# A helical minibinder against Bifidobacterium MobC

The starting design was a 92-residue minibinder that laid two helices against a mostly helical surface of the target, mobilization protein MobC from Bifidobacterium. All structures and binding effects described here are model predictions, not experimental findings.

Target: MASWKGNRSRPHRRSVTFTDEELRWLEDSRKIENQQRAATGLPTVGWMQFARQRLITSRRLWIAAPPGAKDLSSQISRIGNNINQIAHKVNLKNQADSADLRELQAELEEIKGCLKRMERDMRIGNEELSWRT

Starting binder: MSDFDDLIAALRQLEEDEDDEDLQRMEQIKAEYEIIFARIEQILSSSSSSSSESSSDRAILLSLASELNSIFNQLPSIIRRYRRRQRRRHHH

In silico complex, binder last:
Amino acid sequence: MASWKGNRSRPHRRSVTFTDEELRWLEDSRKIENQQRAATGLPTVGWMQFARQRLITSRRLWIAAPPGAKDLSSQISRIGNNINQIAHKVNLKNQADSADLRELQAELEEIKGCLKRMERDMRIGNEELSWRT
Amino acid sequence: MSDFDDLIAALRQLEEDEDDEDLQRMEQIKAEYEIIFARIEQILSSSSSSSSESSSDRAILLSLASELNSIFNQLPSIIRRYRRRQRRRHHH
């Protein structure tokens, strides 16, 4: 019965607190990612896996243009597809309600995040590429 | 004479102009998203009890989604251009 209980290969913890708005944004982001994962046949992710993936990949945004310029393109395509799915659901219902509008707001927050990353990458890349000799 | 040096300088100026245009377009897009977000907040707060909202809200949401997708169609080319420049780093 060896290390199955020892599958706590992640023994380190750090607590992070969020405002209600921050947590809602993160859970909405996970929901949107899981919709895309399901649509492409991938397993969904829970909170812990989602949080680890976002923290590990995002820490490289300030140093160099990460390989994530390709990932930014994928995220923007995913957001556009999610907006289309919201519009499609509203058309099927022949109605919209406050939940549909709140979902559209969540996609707008994702857009803001993507645009901020693109701008930061453009400015950081220019600073690193500036010629000094 | 250096026709090659003149060409390189012109290409650099073109790249700088494209970067400025792309940054400006991204700022415009962010401003448009904030306007759309505020319109949704207005709709949500004014419709605290309502009724006629489902049909009107449908038309508004579909128009906003179409507007957002139109804006989104500009982003892939912006991303592609700056990826090309960053990949060059300082070209050889």

Binder helix 1 followed target L101, L108, L115 and M122. Helix 2 ran back from target V90 past I83 and I76 to A69. The interface was largely hydrophobic, with polar links such as binder R58 to target N91 and N94. Each mutant was built on, and compared with, the best design so far, called the baseline.

## L23→M, Y33→F and F37→E

With these changes, the binder was expected to bind more tightly. Binder Y33 had touched target L108, whereas F33 also reached I111 and L115, a nonpolar patch suited to a ring without a hydroxyl. Binder E37 gave up packing on target Q105 and E109 but formed a salt bridge with K112, and M23 traded target E119 for R123. No change was tested alone, and all three were carried forward.

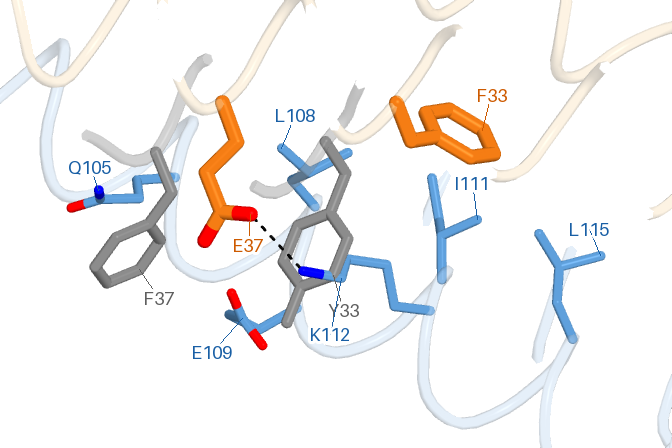
Y33→F and F37→E near target L108, I111, K112 and L115, with old side chains gray, new ones orange and target residues blue. Only one of the repeated predictions is pictured each time, with dashes for its possible hydrogen bonds; the text goes by what most predictions agree on, which may be fewer bonds.

## I40→R, N69→H and L75→Y

This mutant was predicted to bind far worse and could not be placed reliably on the target. Binder I40 had packed against target L104 and Q105, L75 against I76 and L115, and N69 had hydrogen-bonded to N84. Added charge or bulk at the hydrophobic sites may have been responsible.

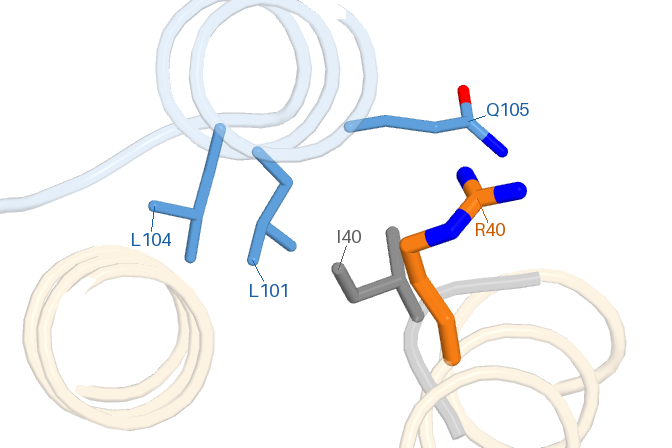
I40→R, overlaid on the earlier pose, near target L101, L104 and Q105.

## R83→L

For predicted binding, R83→L was inconsequential. The binder exchanged a salt bridge with target D71 for packing on A69, suggesting that this position tolerated either chemistry. The baseline kept R83.

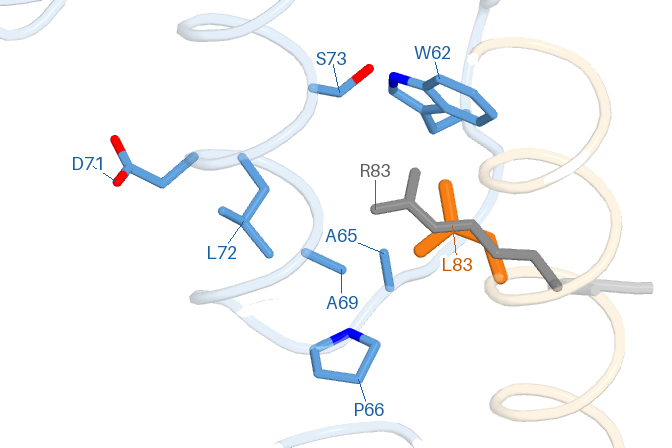
R83→L near target A69 and D71.

## D19→P

In silico, this mutant's affinity declined relative to the baseline. Binder D19 had only grazed target M122, and proline made no lasting contact. So small a loss hardly explains the result, but proline, lacking a backbone NH, may have disturbed helix 1.

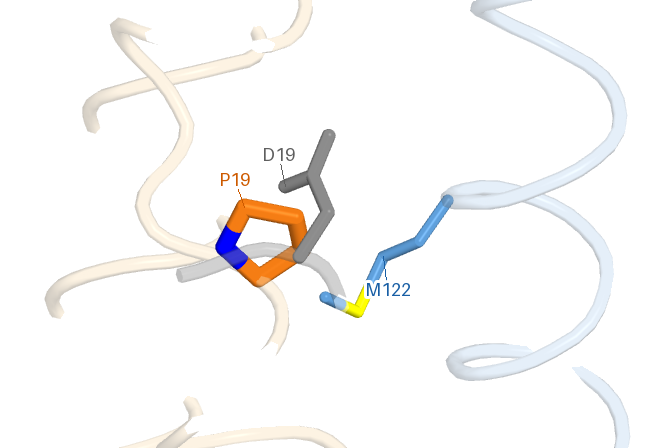
D19→P near target M122.

## D19→L and H90→R

These changes tightened the binder's modelled hold on the target. Binder L19 packed against target M122 and N126 in a shifted pose, while R90 merely brushed target I63, where histidine had made no steady contact. Leucine, nonpolar and helix-favoring, was the likelier contributor, though it was not isolated. Both changes entered the baseline.

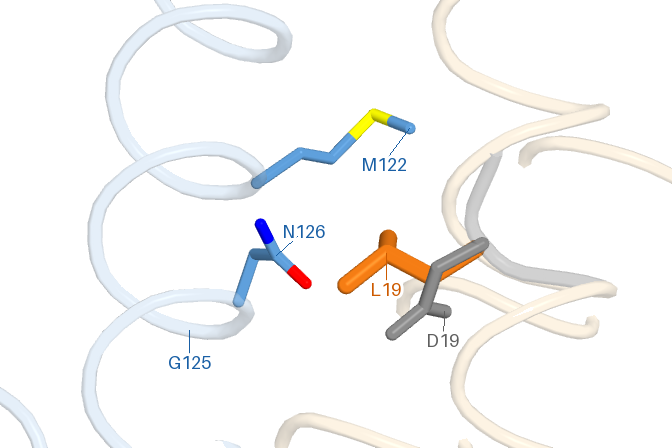
D19→L near target M122 and N126, with the old binder overlaid on the new pose.

## L61→A and Q86→P

This pair was a predicted loss for binding. Binder L61 had sat among target I86, V90, A96, D100 and L101, and alanine scarcely reached its neighbors. Proline removed the hydrogen bond from binder Q86 to target D121, and the pose moved. An underfilled pocket or a distorted helix could each account for the loss.

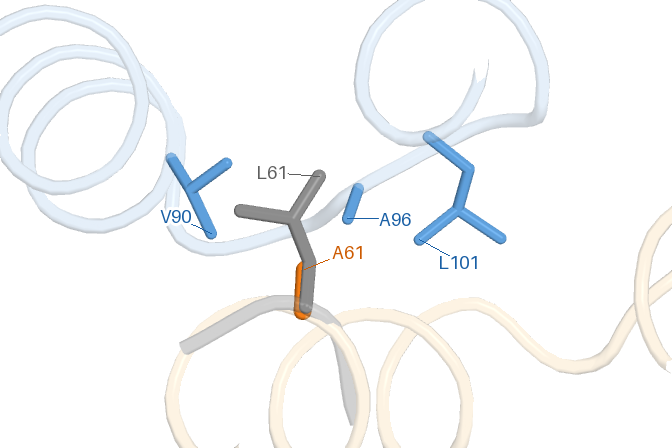
L61→A near target V90, A96 and L101, with the old binder overlaid on the new pose.

## Y82→G

With Y82→G, the binder was expected to bind much less tightly. The tyrosine had packed against target L72, M118, D121 and M122 and hydrogen-bonded to D121. Glycine kept none of this, and the pose shifted. The ring appeared to be an anchor, although glycine may also have loosened helix 2.

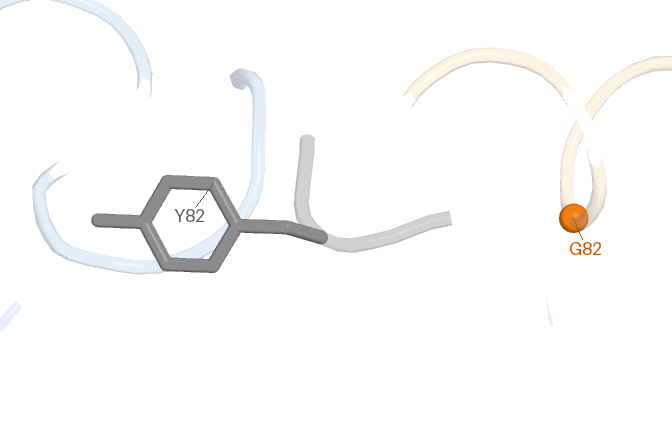
Y82→G, with the old binder overlaid on the new pose and no target residue near enough to draw.

## I36→V, I40→V and F72→R

This mutant was predicted to bind the target worse. Both valines retained their positions' contacts. Binder F72 had lain against target I76, I79, G80, I83 and I111, but arginine touched only I76 and S77 in a shifted pose. Placing a charge at this hydrophobic site was the most plausible cause.

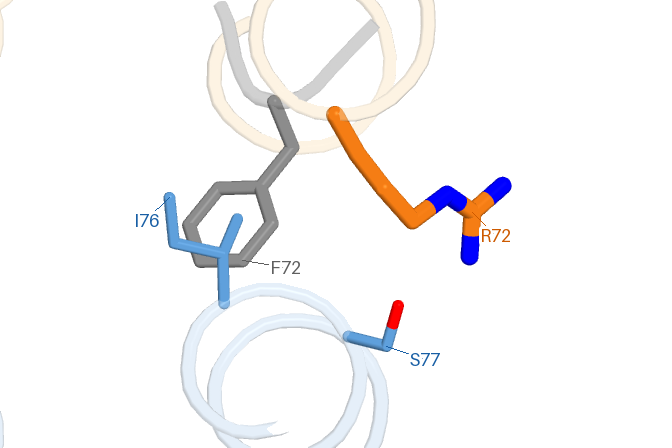
F72→R near target I76 and S77, with the old binder overlaid on the new pose.

## Q86→E

For computed binding, Q86→E made no real difference. A hydrogen bond to target D121 gave way to a like-charge approach to the same residue, so that bond was apparently dispensable. The baseline kept Q86.

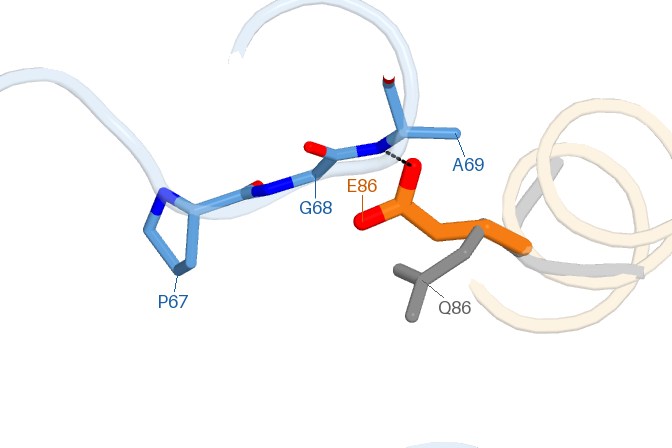
Q86→E near target P67, G68 and A69, with the old binder overlaid on the new pose.

## L44→F and S54→R

The computed affinity fell below that of the baseline. Binder F44 kept leucine's contacts with target S98, L101 and R102 and added Q105. Binder S54 had packed on target Q95 and made a backbone-to-backbone hydrogen bond with A96, whereas arginine only skimmed Q95. The weaker fit against this target loop may have been the cost.

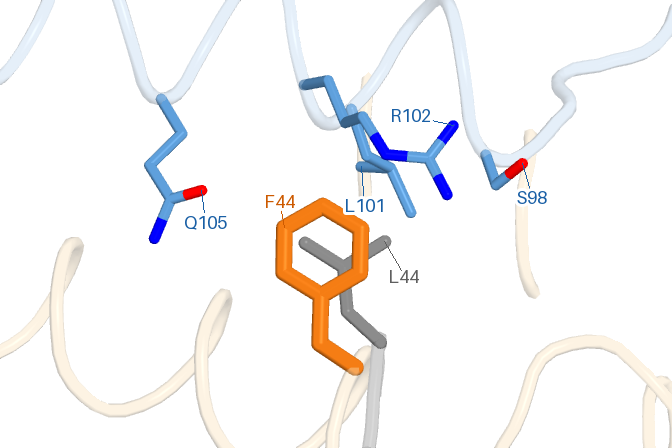
L44→F near target S98, L101, R102 and Q105.

## I40→T, R58→F and R90→I

These changes left the modelled hold far looser and displaced the binder. Binder F58 still packed on target V90, N94 and Q95 but could not reproduce arginine's hydrogen bonds to N91 and N94. The smaller, polar T40 lost firm contact with target L104 and Q105, while I90 picked up target L61. Either loss could have mattered.

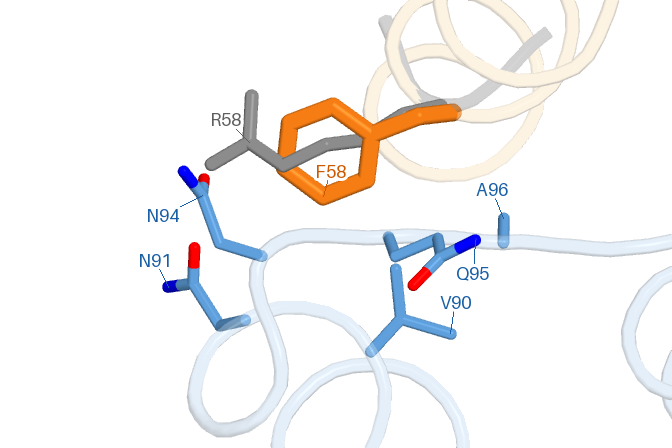
R58→F near target V90, N91, N94 and Q95, with the old binder overlaid on the new pose.

## E27→R

E27→R was predicted to be binding-neutral. Glutamate had been close to target E119, and arginine was close to target R123, so one repulsion seemingly replaced another. The baseline kept E27.

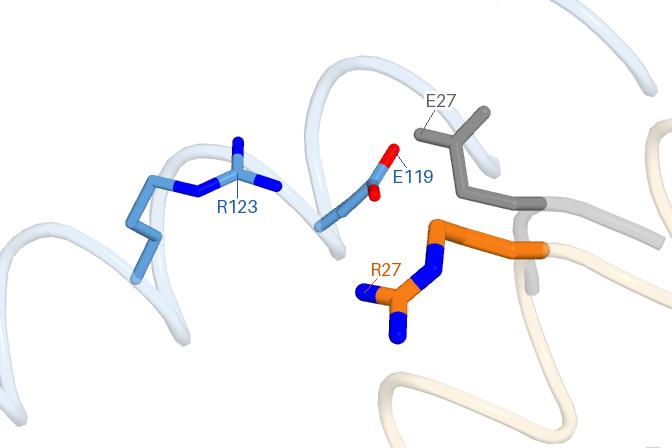
E27→R near target E119 and R123.

## F72→L

With F72→L, the binder was expected to bind more tightly. Leucine kept target I76, I79 and I111 but gave up G80 and I83. Elsewhere, binder N69 reached target I83 and binder I78 reached M122. Unlike arginine, leucine preserved the site's hydrophobic character, and its smaller size may have let helix 2 settle better. It was carried forward.

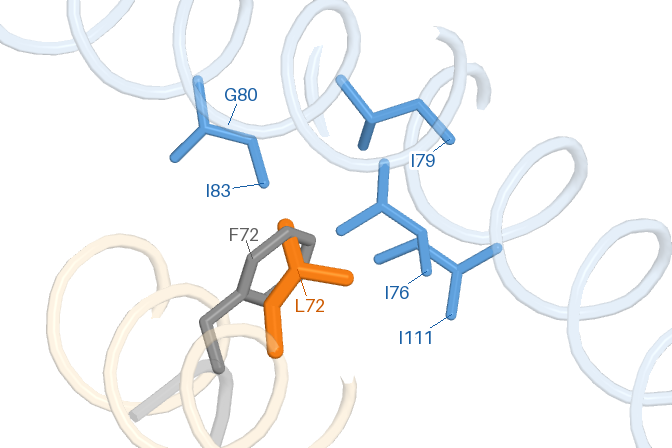
F72→L near target I76, I79, G80, I83 and I111.

## R12→I, L61→Y and R89→H

This mutant was predicted to bind far worse. Binder Y61 gained hydrogen bonds to the backbone of target D97 and S98 but lost leucine's contact with V90, perhaps being too large for that pocket. Histidine removed the salt bridge from binder R89 to target E128. Binder position 12 had no steady target contact before or after.

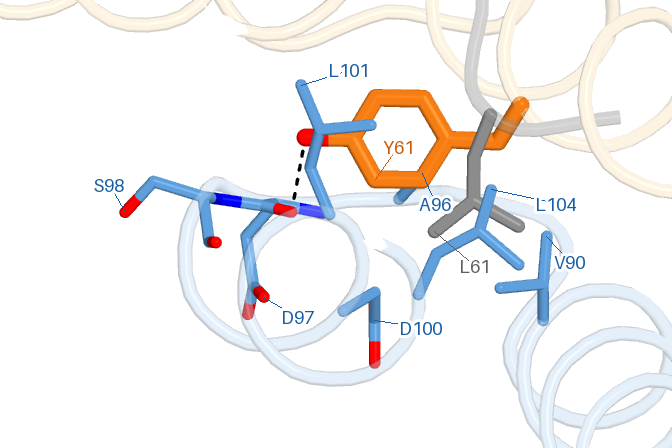
L61→Y near target V90, D97, S98 and L101.

## E27→R and E37→I

For predicted binding, this pair was very harmful, and no dependable pose emerged. Because E27→R alone had been neutral on an earlier baseline, suspicion fell on E37→I. Isoleucine could not replace the salt bridge from binder E37 to target K112.

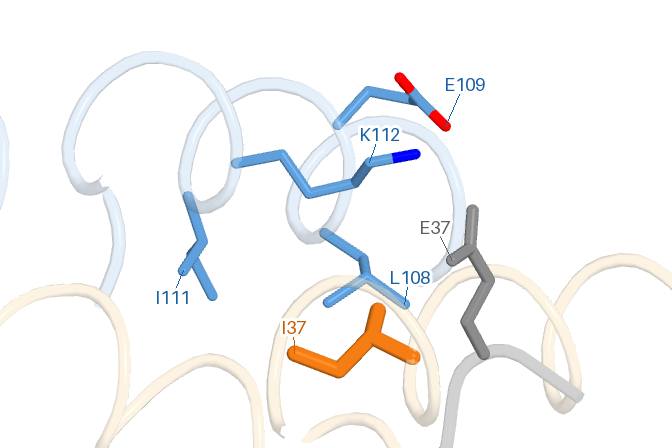
E37→I, overlaid on the earlier pose, near target L108, E109 and K112.

## D20→E, M23→Y and L75→A

In silico, affinity dropped far below the baseline. Binder position 20 stayed clear of the target, and Y23 touched target M122 as methionine had. Binder L75 had spanned target I76, L115 and M118, but alanine only grazed I76, and the pose shifted. A cavity between the target helices was the likeliest explanation.

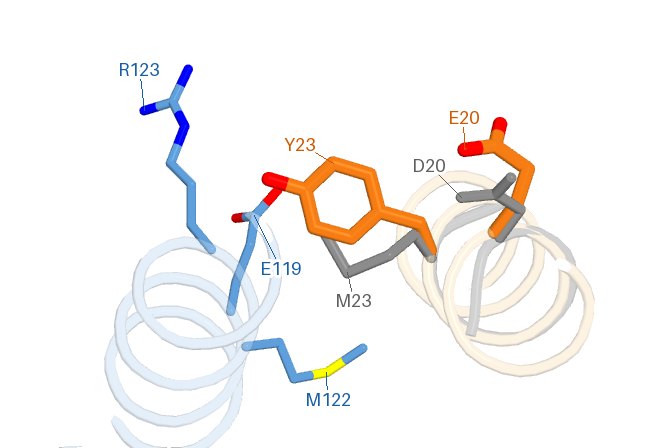
M23→Y and D20→E near target E119, M122 and R123, with the old binder overlaid on the new pose.

## I79→P and R83→I

These changes loosened the modelled hold and moved the binder. Binder I79 had packed on target L72 and M118, and proline lost both. Binder I83 swapped the salt bridge with target D71 for contact with P66. Since leucine had been tolerated at position 83, proline within helix 2 was the more probable cause.

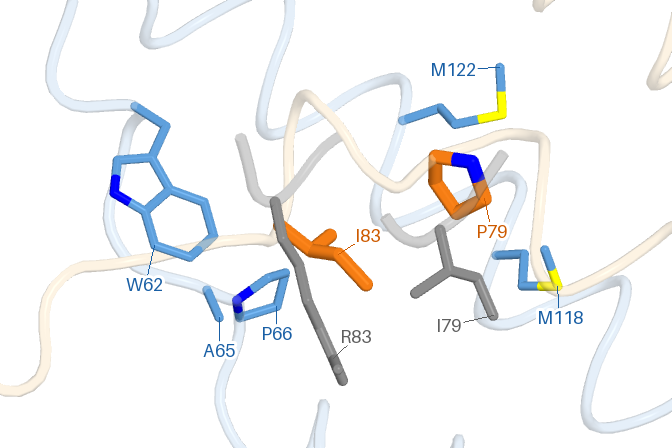
I79→P and R83→I near target P66, M118 and M122, with the old binder overlaid on the new pose.

## M26→K and K30→P

This pair was a large predicted loss for binding, leaving the binder's position uncertain. Binder M26 had rested on target L115, M118 and M122, an unpromising site for a charge. Proline could not retain the salt bridge from binder K30 to target E119 and may have kinked helix 1. The two effects were not separated.

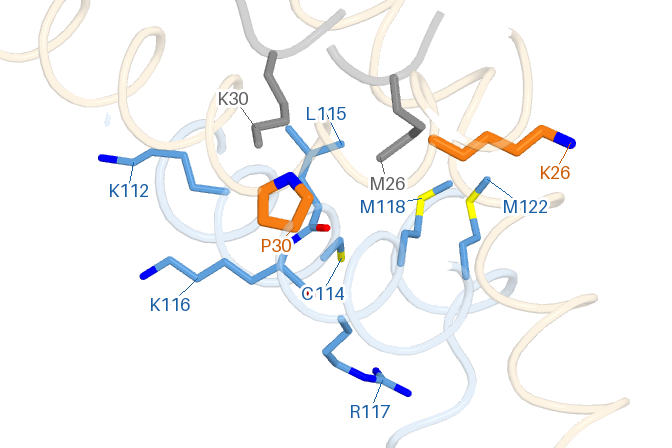
M26→K and K30→P, overlaid on the earlier pose, near target L115, M118 and M122.

## L64→A, N69→Q and P76→Q

With these changes, the binder was expected to bind more tightly. Binder P76 had made no steady contact, whereas Q76 hydrogen-bonded to target S73 and S77 and packed on I76. Binder Q69 kept the hydrogen bond to target N84 and added one to the G80 backbone, while position 64 remained marginal. The new polar contacts and the removal of a helical proline plausibly helped. All three changes were retained.

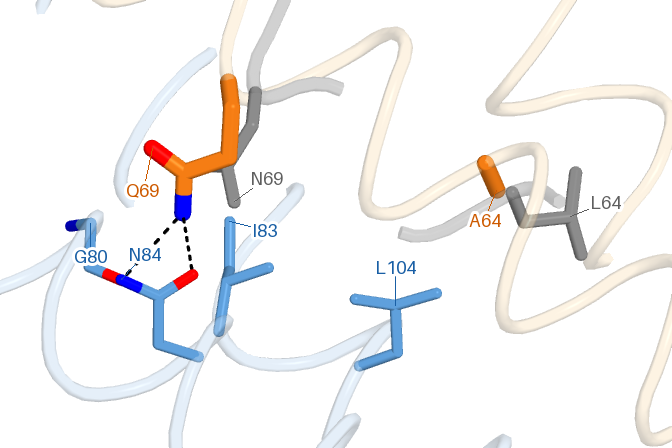
N69→Q and L64→A near target G80, N84 and L104, with the old binder overlaid on the new pose.

## The resulting design

That mutant was the best overall, with a confidently modelled interface and predicted binding far better than at the start. It carried D19→L, L23→M, Y33→F, F37→E, L64→A, N69→Q, F72→L, P76→Q and H90→R.

Final binder: MSDFDDLIAALRQLEEDELDEDMQRMEQIKAEFEIIEARIEQILSSSSSSSSESSSDRAILLSAASELQSILNQLQSIIRRYRRRQRRRRHH

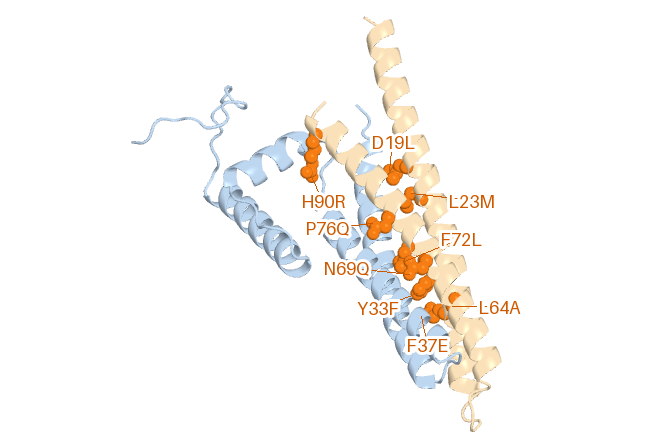
The final complex, with the target pale blue, the binder pale orange and side chains that differ from the start as orange spheres.

## What MobC asks of a binder

The predictions favored nonpolar side chains of matched size along both binder helices. On helix 1, L19, M26, F33 and I40 covered the target from N126 to L104. On helix 2, L61 sat by target V90 and L101, leucine outperformed phenylalanine at binder position 72, and L75 and I79 met target M118. Binder Y82, beside target D121 and M122, had the clearest individual support.

Around this core, the favored designs paired binder E37 with target K112 and binder K30 with target E119. They placed hydrogen-bonding side chains at binder positions 58, 69 and 76, facing target N94, N84 and S77 respectively. Binder positions 27, 83 and 86 tolerated the single changes tried.

The predictions disfavored prolines introduced into the helices, charges at hydrophobic sites, truncation of core side chains, and tyrosine at binder position 61 or 75. Most of these appeared only in combined mutants, so their individual costs remain inferences.